Interviewer: Let's put the two starting chains down first. The target is a HAD-IA family hydrolase from bacteria, possibly one domain of a longer protein.
Target sequence: MSSYRAYIFDLDGTITNTMVVWLDLFRQALAHFKVPSPEDSMIMKYTHDWREMVNLGLPEEKVLEFSSYMTEKAHTHLPEAAFHVGAYETLDSLKNNREKIAIFSNMDRPLFESAIKHRNLHTITSVTIAGTDVPHRKPKPDGILRALELLKIPKKEHTNVVYIGDKETDIQSARAAGVTSILYYPASHQNMYKLEELKLHKPDRIITDWSQLLT
Starting minibinder, 71 residues: NATLEDIKEFLEEQRQKVKSGEIDVDELTVEGFEEIQKEFKRRYKSKIGSLFGIFEDREQALSLFKYLLRR

In silico complex, binder last:
């Protein structure tokens, strides 16, 4: 098995199973505001568009209150998200093999720093890039390029670097940076993201289990 | 972290800026909104991201902000 030159990881939804927690909180908010919960396969339609939430039954005058409720719940509960199965073991194996590792997230630095420390990810790598550390967040390549610079990867070797993420913006950012894009698409995401829509962004590789990264 | 009342107070201040012409809601960009969010974070010491951080899409957060400023 050939080793990549370096490994850059998204955090939320890739290392940590935060999307399951977020969707659970979203359903709790819908119930609290007495809004009908959509079918599992359709819920992502309503999580990204406040107008669609109004169409679903959220009164317009409650939109601010809903947003505030969700923000408070996310603050309390997203840090409680477990690792995806095999994620920490994979990171630990890469570290023990002295591979070059970075973690990149669109989060603001203070929240990102807290998430890193809460999960002891600072013992895996000191190369961490927050959204606030760069001029442009994903899908722009800025964070990945910054990681490459900090890891001291020559430009000629960028195609041997992998970026692992779970969203279309991860694929887009990796392609724009000129690194290999690996889409992480575990079973838990199948009701959140449509694989065919993610494939339109042309990831170089798709894994559904962390054991597949190093094999 | 900012309470709902803190958010309402901040929005009302922004509405006054719209009335005075200091903010042109129709011309407000994502970049302009992000500058306003920096002020919000500084004033209320919010550590959890943007004013409407549940909306991962920044255009959706901007859309909601514009809607609330017009009300």
């Amino acid at each position: 098995m050939s080793s990549y030159r370096a490994y850059i990881f998204d955090l939320d939804g890739t290392i940590t199973n935060t999307m399951v927690v977020w969707l659970d909180l979203f359903r709790q908010a819908l119930a609290h505001f007495k809004v009908p919960s959509p079918e599992d396969s359709m819920i992502m339609k309503y999580t990204h568009d406040w107008r669609e939430m109004v169409n679903l039954g959220l009164p317009e005058e409650k939109v601010l209150e809903f947003s505030s409720y969700m923000t408070e719940k996310a603050h309390t509960h997203l840090p409680e998200a477990a690792f995806h199965v095999g994620a920490y073991e994979t990171l630990d194996s890469l570290k023990n093999n002295r591979e070059k590792i970075a973690i990149f997230s669109n989060m603001d630095r203070p929240l990102f720093e807290s998430a890193i420390k809460h999960r002891n990810l600072h013992t895996i790598t000191s190369v961490t890039i927050a959204g606030t550390d760069v001029p442009h967040r994903k899908p722009k390549p800025d964070g990945i390029l910054r990681a490459l610079e900090l890891l001291k990867i020559p430009k000629k070797e960028h195609t041997n670097v992998v970026y692992i993420g779970d969203k279309e913006t991860d694929i887009q950012s990796a392609r724009a940076a000129g690194v290999t894009s690996i889409l992480y698409y575990p079973a838990s995401h199948q009701n959140m993201y449509k694989l065919e829509e993610l494939k339109l962004h042309k990831p170089d590789r798709i894994i559904t289990d962390w054991s597949q990264l190093l094999t | 972290n900012a309470t709902l009342e803190d958010i309402k107070e901040f929005l009302e201040e922004q509405r006054q800026k719209v009335k005075s012409g200091e903010i042109d809601v129709d011309e407000l960009t994502v970049e302009g909104f992000e500058e306003i969010q920096k002020e919000f974070k500084r004033r209320y010491k919010s550590k959890i991201g943007s004013l409407f951080g549940i909306f991962e899409d920044r255009e959706q957060a901007l859309s909601l902000f514009k809607y609330l400023l017009r009300r």
What does the binder face on that surface?

Designer: Mostly a greasy patch on the target's helices, built around W22, W50, V63, L64, T71, A74 and L111. Charge surrounds it: acidic E60, E65 and D108, and basic R137, K140 and K167. The binder has three helices. Leucines from helices 1 and 3 lean on the target's L64, the loop between helices 2 and 3 reaches toward the target's W50, M70 and T71, and binder K41 pairs with the target's D108. Everything we discuss, structures and binding effects alike, comes from computation and not from the bench, so whether any of these designs really binds is unknown.

Interviewer: The first round joins I7Q, on helix 1, with I54V, in that loop. Judge the I7Q/I54V variant: does binding to the target drop?

Designer: No, it is predicted to climb, and the pair becomes the incumbent. I7 only grazes the target's L64 and S68, while Q7 hydrogen-bonds to S68. I54 rests against M70 and T71, whereas V54 meets W22, W50, T71, A74 and L111. The whole binder shifts, too: E34 now pairs with R137, while Y67 and L64 leave W50. Perhaps the better-buried loop residue helps, but the two mutations come together and neither earns the credit alone.

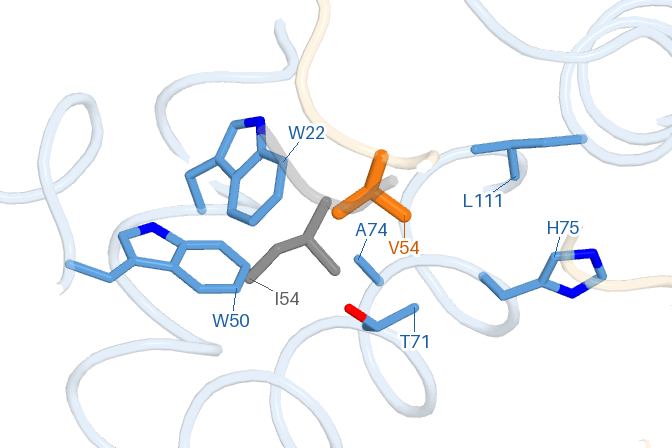
Close-up of I54V, old side chain in gray, new one in orange and target residues in blue, with W22, W50, T71, A74, H75 and L111 drawn. Dashes in these pictures mark polar contacts in a single prediction; the text goes by what most predictions agree on, which may be fewer bonds.

Interviewer: Next is L64H, a single mutation on helix 3. Does the L64H variant hold on to the target more tightly?

Designer: Seemingly not; its predicted grip loosens dramatically, and the incumbent stays. L64 lies lightly against the target's W50, R51, V63 and S67. With H64 the model finds no placement it trusts, so there are no new contacts to read. Histidine is more polar than leucine, which may suit this mostly greasy spot poorly, though such light contacts hardly explain so large a loss.

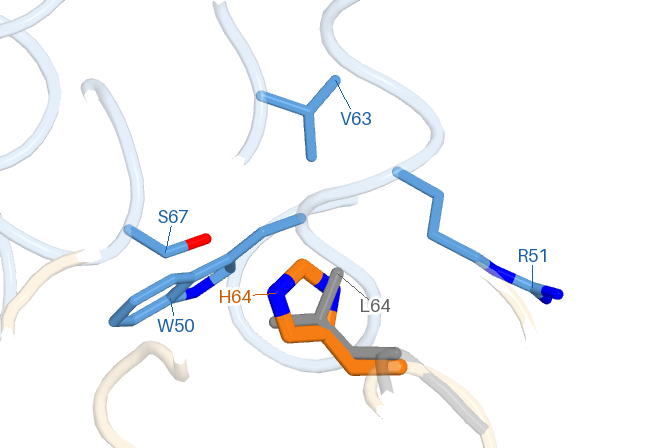
Close-up of L64H, with target residues W50, R51, V63 and S67.

Interviewer: Then L4N, near the start of helix 1. Real talk, is L4N bad news for binding?

Designer: Yes, predicted binding suffers badly, so L4 remains. That leucine sits against the target's L64 and E65. The model can't settle N4 into a dependable position. The likely reason is polarity: asparagine gives L64 much less of a greasy partner.

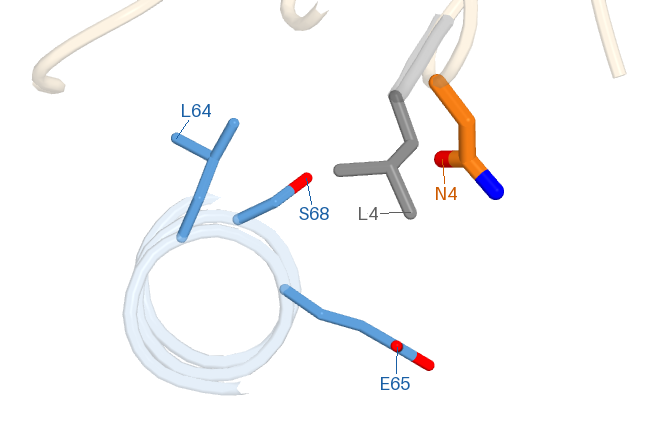
Close-up of L4N, with target residues L64, E65 and S68.

Interviewer: The following round pairs L51V, in the loop, with L68H, near the end of helix 3. Is it true, as my colleague thinks, that the L51V/L68H variant binds more poorly than the incumbent?

Designer: Yes, your colleague is right as far as the prediction goes, and by a wide margin. The incumbent is unchanged. L51 offers T71 a hydrogen bond from its backbone, and L68 nestles against the target's V63 and L64. No reliable pose emerges for the variant. I would suspect the polar histidine beside two greasy residues, but nothing here separates the two mutations.

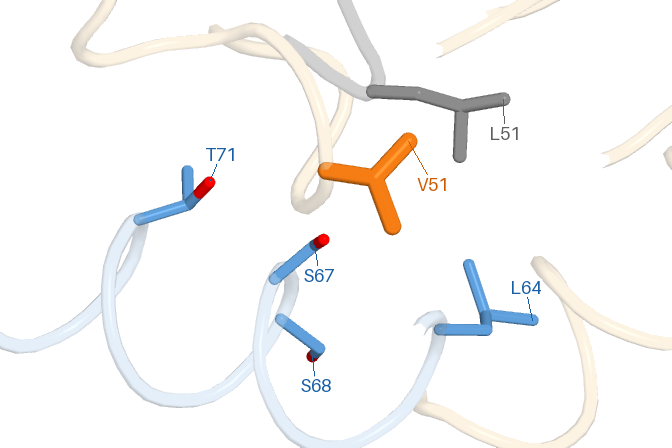
Close-up of L51V, with target residues L64, S67, S68 and T71.

Interviewer: Now S63Y, on helix 3, together with R71S, at the very end of the chain. Judge the S63Y/R71S variant: does binding drop?

Designer: Yes, the model expects a steep drop, and both mutations are set aside. In the incumbent, S63 hydrogen-bonds to the target's R51, and R71 forms a salt bridge with E60. The variant has no trustworthy pose, so the fate of those contacts is unclear. Tyrosine is far bulkier than serine and may not fit, but R71S could share the blame.

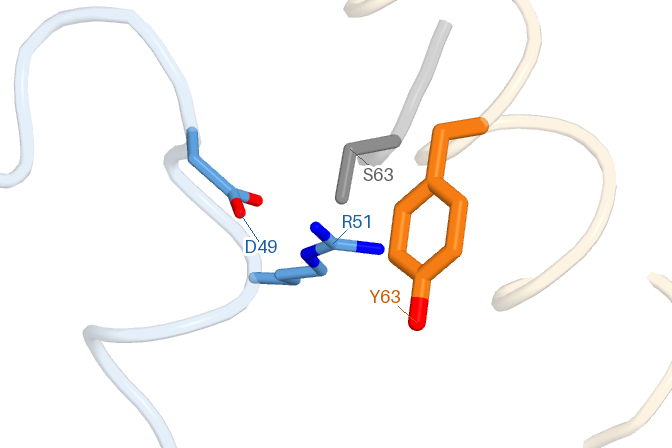
Close-up of S63Y, with target residues D49 and R51.

Interviewer: Back to the loop for G49Y with L51H. Does the G49Y/L51H variant hold on more tightly?

Designer: Seemingly not; its computed grip loosens, though without collapsing. The incumbent carries on. G49 makes only slight contact with the target's D108, while Y49 lies against E72. H51 touches L64, S67 and S68, but the backbone hydrogen bond from position 51 to T71 is gone, as is S63's bond to R51. Losing those bonds may outweigh the added surface, and the round can't say which mutation does the harm.

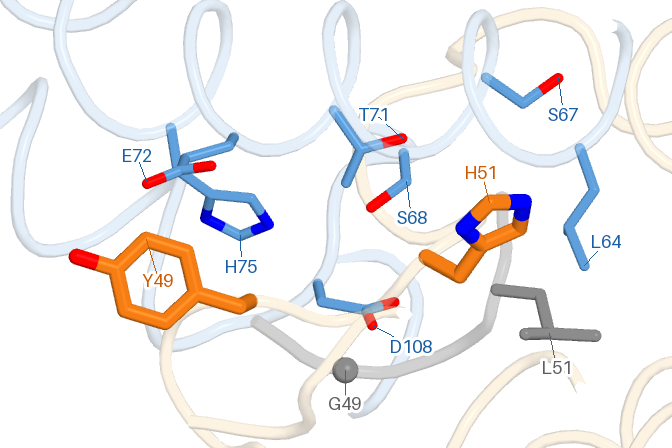
Close-up of G49Y and L51H, with target residues L64, S67, S68, T71, E72, H75 and D108.

Interviewer: V54M and Q60Y come next, one in the loop and one on helix 3. Real talk, is V54M/Q60Y bad news for binding?

Designer: Yes, predicted binding suffers, and V54 and Q60 both stay. M54 keeps the target's W22 and T71 and gains M70, but gives up W50, A74 and L111. Y60 actually spreads over more of the target than Q60 does, touching T47, H48, D49 and W50. Elsewhere, K8 leaves L64, F55 leaves W50 and L51 loses its bond to T71. Longer methionine may fill the pocket less neatly than valine, but the joint change leaves that unproven.

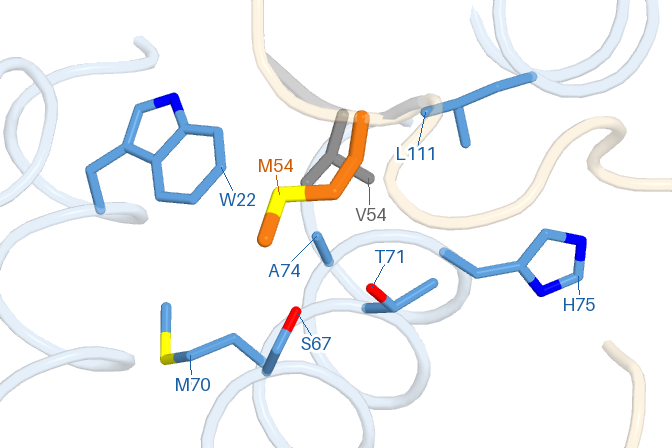
Close-up of V54M, with target residues W22, S67, M70, T71, A74, H75 and L111.

Interviewer: A single mutation at the chain's end: R71Q. Is it true, as my colleague thinks, that this variant binds more poorly than the incumbent?

Designer: No, it is predicted to bind more strongly, and R71Q joins the incumbent. The salt bridge between R71 and the target's E60 disappears. In its place, the Q71 side chain hydrogen-bonds to E60's backbone. So a neutral polar residue can serve here, although the contacts alone don't show why the exchange is an improvement.

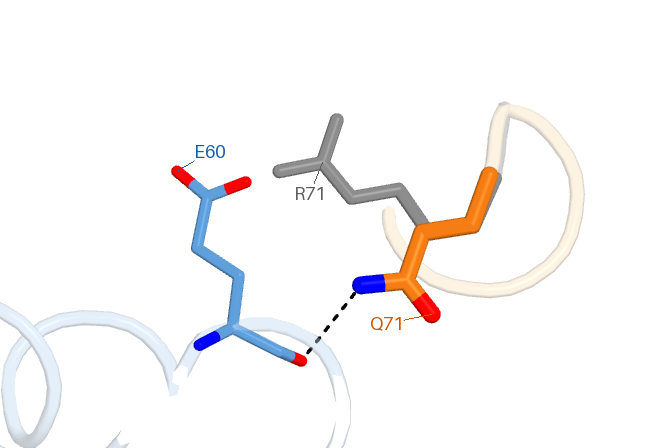
Close-up of R71Q, with target residue E60.

Interviewer: I48H, at the start of the loop, is tried with R58M, on helix 3. Judge the I48H/R58M variant: does binding drop?

Designer: No, it holds about steady in the prediction, so the incumbent keeps its place without these mutations. H48 still rests on the target's H75, now with a backbone hydrogen bond to it. M58 still covers R137, just as R58 does, without putting a second positive charge beside it. Keeping both contacts probably explains the even result, though opposing effects could also cancel.

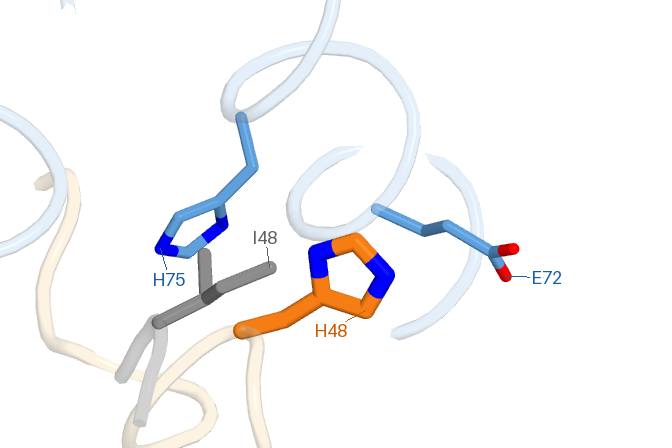
Close-up of I48H, with target residues E72 and H75.

Interviewer: K41R, on helix 2, and G53S, in the loop, arrive together. Does the K41R/G53S variant hold on more tightly?

Designer: Seemingly yes; the predicted gain is clear, and both mutations are carried forward. In the incumbent, K41 only skims the target's D108, and G53 has no steady partner. R41 forms a salt bridge with D108, despite sitting near the like-charged R137. S53 hydrogen-bonds to H75 and leans on D108. Q7 loses its bond to S68 along the way. The new polar contacts plausibly drive the gain, but their shares can't be separated.

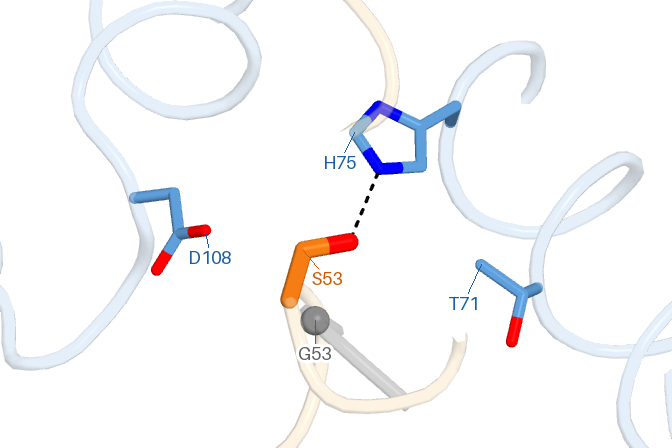
Close-up of G53S, with target residues T71, H75 and D108.

Interviewer: Now V54I, which restores the starting residue, plus Y67A on helix 3. Real talk, is V54I/Y67A bad news for binding?

Designer: Yes, very bad news by the model's reckoning, and the incumbent stands. V54 fills the pocket formed by W22, W50, T71, A74 and L111, while Y67 covers the target's R51 and V63. The variant yields no pose worth reading. Alanine removes Y67's whole aromatic ring, a likely source of trouble, but V54I isn't cleared.

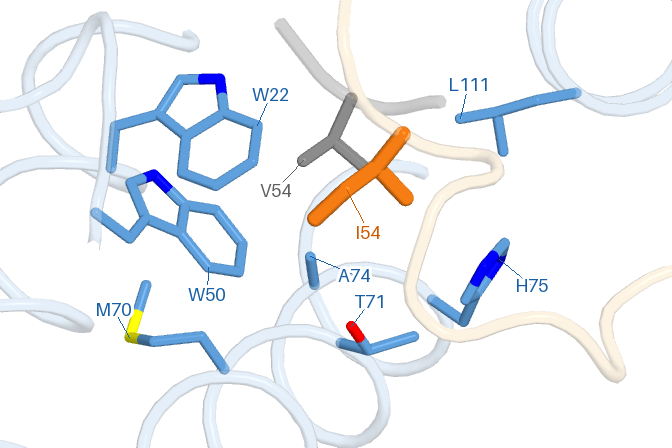
Close-up of V54I, with target residues W22, W50, M70, T71, A74, H75 and L111.

Interviewer: Position 58 returns, this time alone, as R58V. Is it true, as my colleague thinks, that the variant binds more poorly than the incumbent?

Designer: Yes, your colleague's view matches the prediction, and R58 stays. R58 lies along the target's R137 even though both are positive. V58 removes that clash of charge but only brushes R137, and E56 also loses its contact with M107. Valine is probably too short to cover R137, which fits with the longer methionine being tolerated alongside I48H.

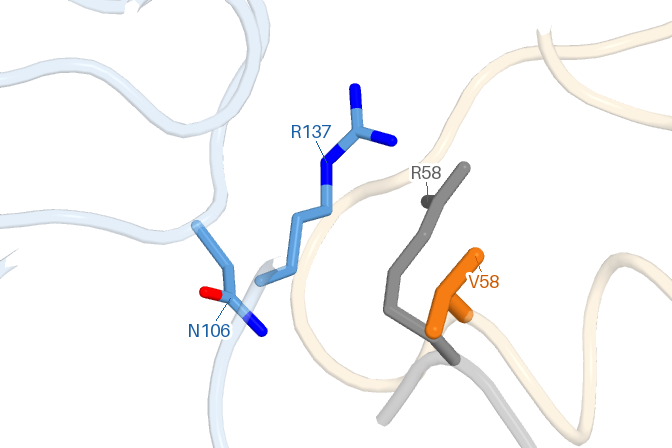
Close-up of R58V, with target residues N106 and R137.

Interviewer: V54K puts a charge in the loop's pocket. Judge the V54K variant: does binding drop?

Designer: Yes, it is predicted to plunge, and V54 remains. V54 touches W22, W50, T71, A74 and L111, a largely greasy set. K54 leaves the model without a believable pose. This mutation stands alone, so the loss belongs to it, and burying a positive charge among those residues is the likely cost.

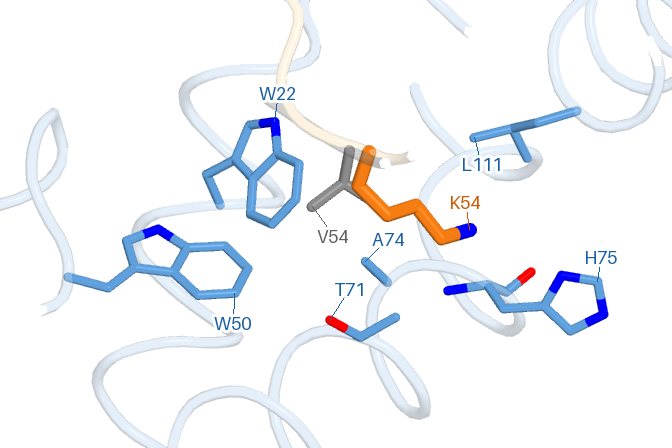
Close-up of V54K, with target residues W22, W50, T71, A74, H75 and L111.

Interviewer: E31K, on helix 2, comes with another try at S63Y. Does the E31K/S63Y variant hold on more tightly?

Designer: Seemingly not; the expected grip falls away sharply, and neither mutation is kept. E31 rests on the target's H136 and forms a salt bridge with K140, while S63 has only faint contact with R51. Again no dependable pose appears. K31 would set positive against positive near K140, a plausible problem, but the bulky Y63 may matter as well.

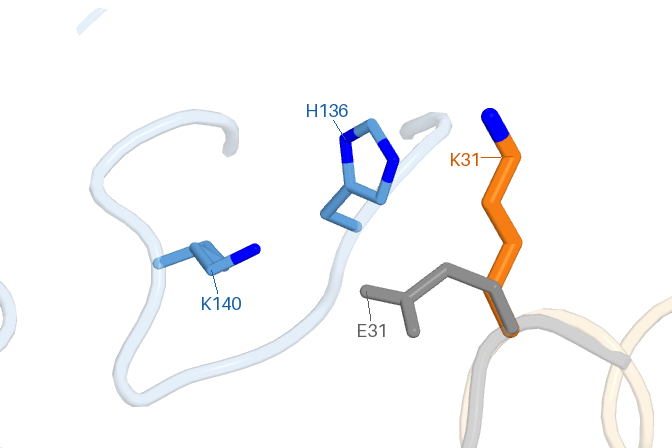
Close-up of E31K, with target residues H136 and K140.

Interviewer: L4F and L64V keep both positions greasy but alter their size. Real talk, is L4F/L64V bad news for binding?

Designer: Yes, the forecast is a severe loss, so both leucines stay. L4 sits against the target's E65, and L64 lightly meets W50, R51, V63 and S67. The variant gives no firm pose. Being greasy evidently isn't enough for the pair; the changes in size may disturb the fit, though the contacts don't reveal which one matters.

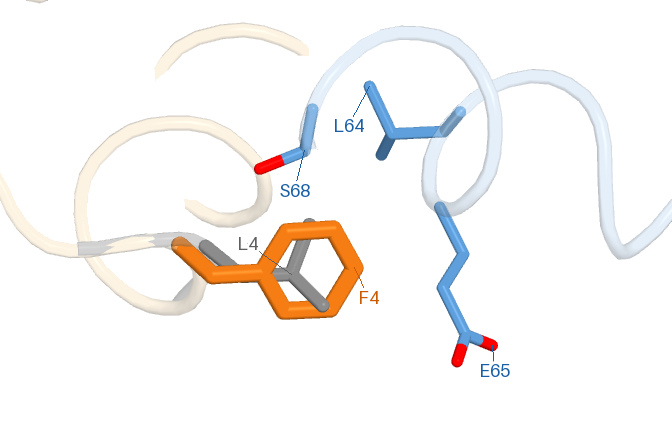
Close-up of L4F, with target residues L64, E65 and S68.

Interviewer: E31R is next, joined by L68V on helix 3. Is it true, as my colleague thinks, that the E31R/L68V variant binds more poorly than the incumbent?

Designer: Yes, much more poorly, according to the model, and the incumbent is untouched. R31 hydrogen-bonds to the backbone of the target's P135 but loses E31's contact with H136 and its salt bridge with K140. V68 keeps L64 and loses V63. Y67 gains a bond to E60, which evidently doesn't compensate. Reversing the charge near K140 is a likely cause, with the smaller V68 a possible contributor.

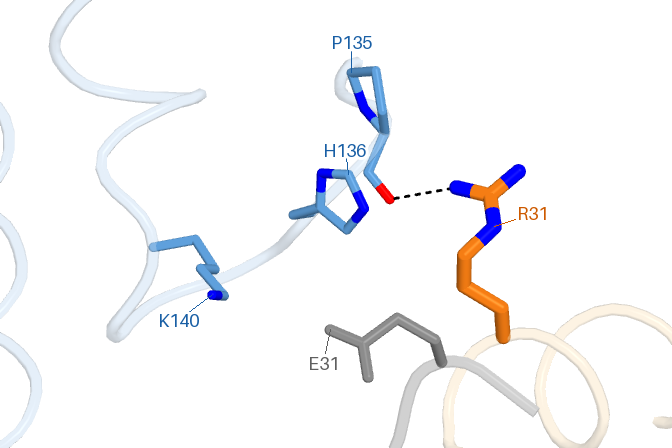
Close-up of E31R, with target residues P135, H136 and K140.

Interviewer: With the rounds finished, which design stands as the best?

Designer: The incumbent from the K41R/G53S round. It carries I7Q, K41R, G53S, I54V and R71Q, and is predicted to bind far better than the starting design.
Final design: NATLEDQKEFLEEQRQKVKSGEIDVDELTVEGFEEIQKEFRRRYKSKIGSLFSVFEDREQALSLFKYLLRQ

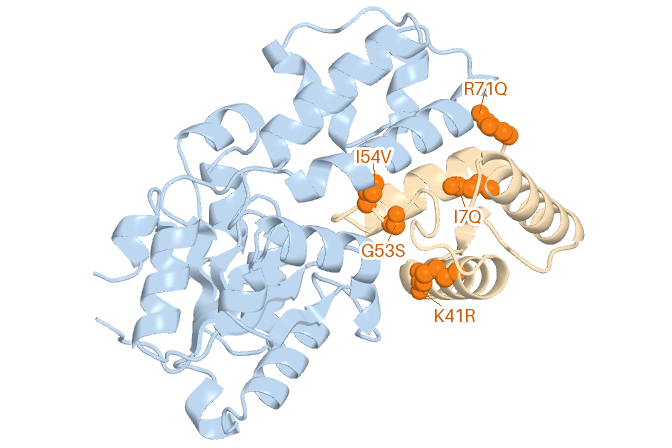
The whole final complex, target in pale blue and binder in pale orange, with the side chains that differ from the start as orange spheres.

Interviewer: So what does this target want from a binder?

Designer: The predictions favor a compact greasy residue at 54, set among W22, W50, T71, A74 and L111. Valine serves well, and lysine is the clearest thing to avoid. They favor leucine at 4 and 64, where a polar swap alone is very costly, and probably at 68, where both replacements come with partners. Y67 is likely worth keeping for its cover over R51 and V63.

Around that core, charge should answer charge. An acid at 31 suits K140, and both reversals there coincide with large losses, though never alone. Arginine at 41 pairs with D108, and serine at 53 reaches H75; those two are only seen to help together. Position 58 wants a long side chain over R137, with arginine or probably methionine serving and valine falling short. At 71, neutral glutamine is favored over arginine beside E60. Finally, keep 63 small: tyrosine there accompanies a heavy predicted loss both times, always with another mutation beside it.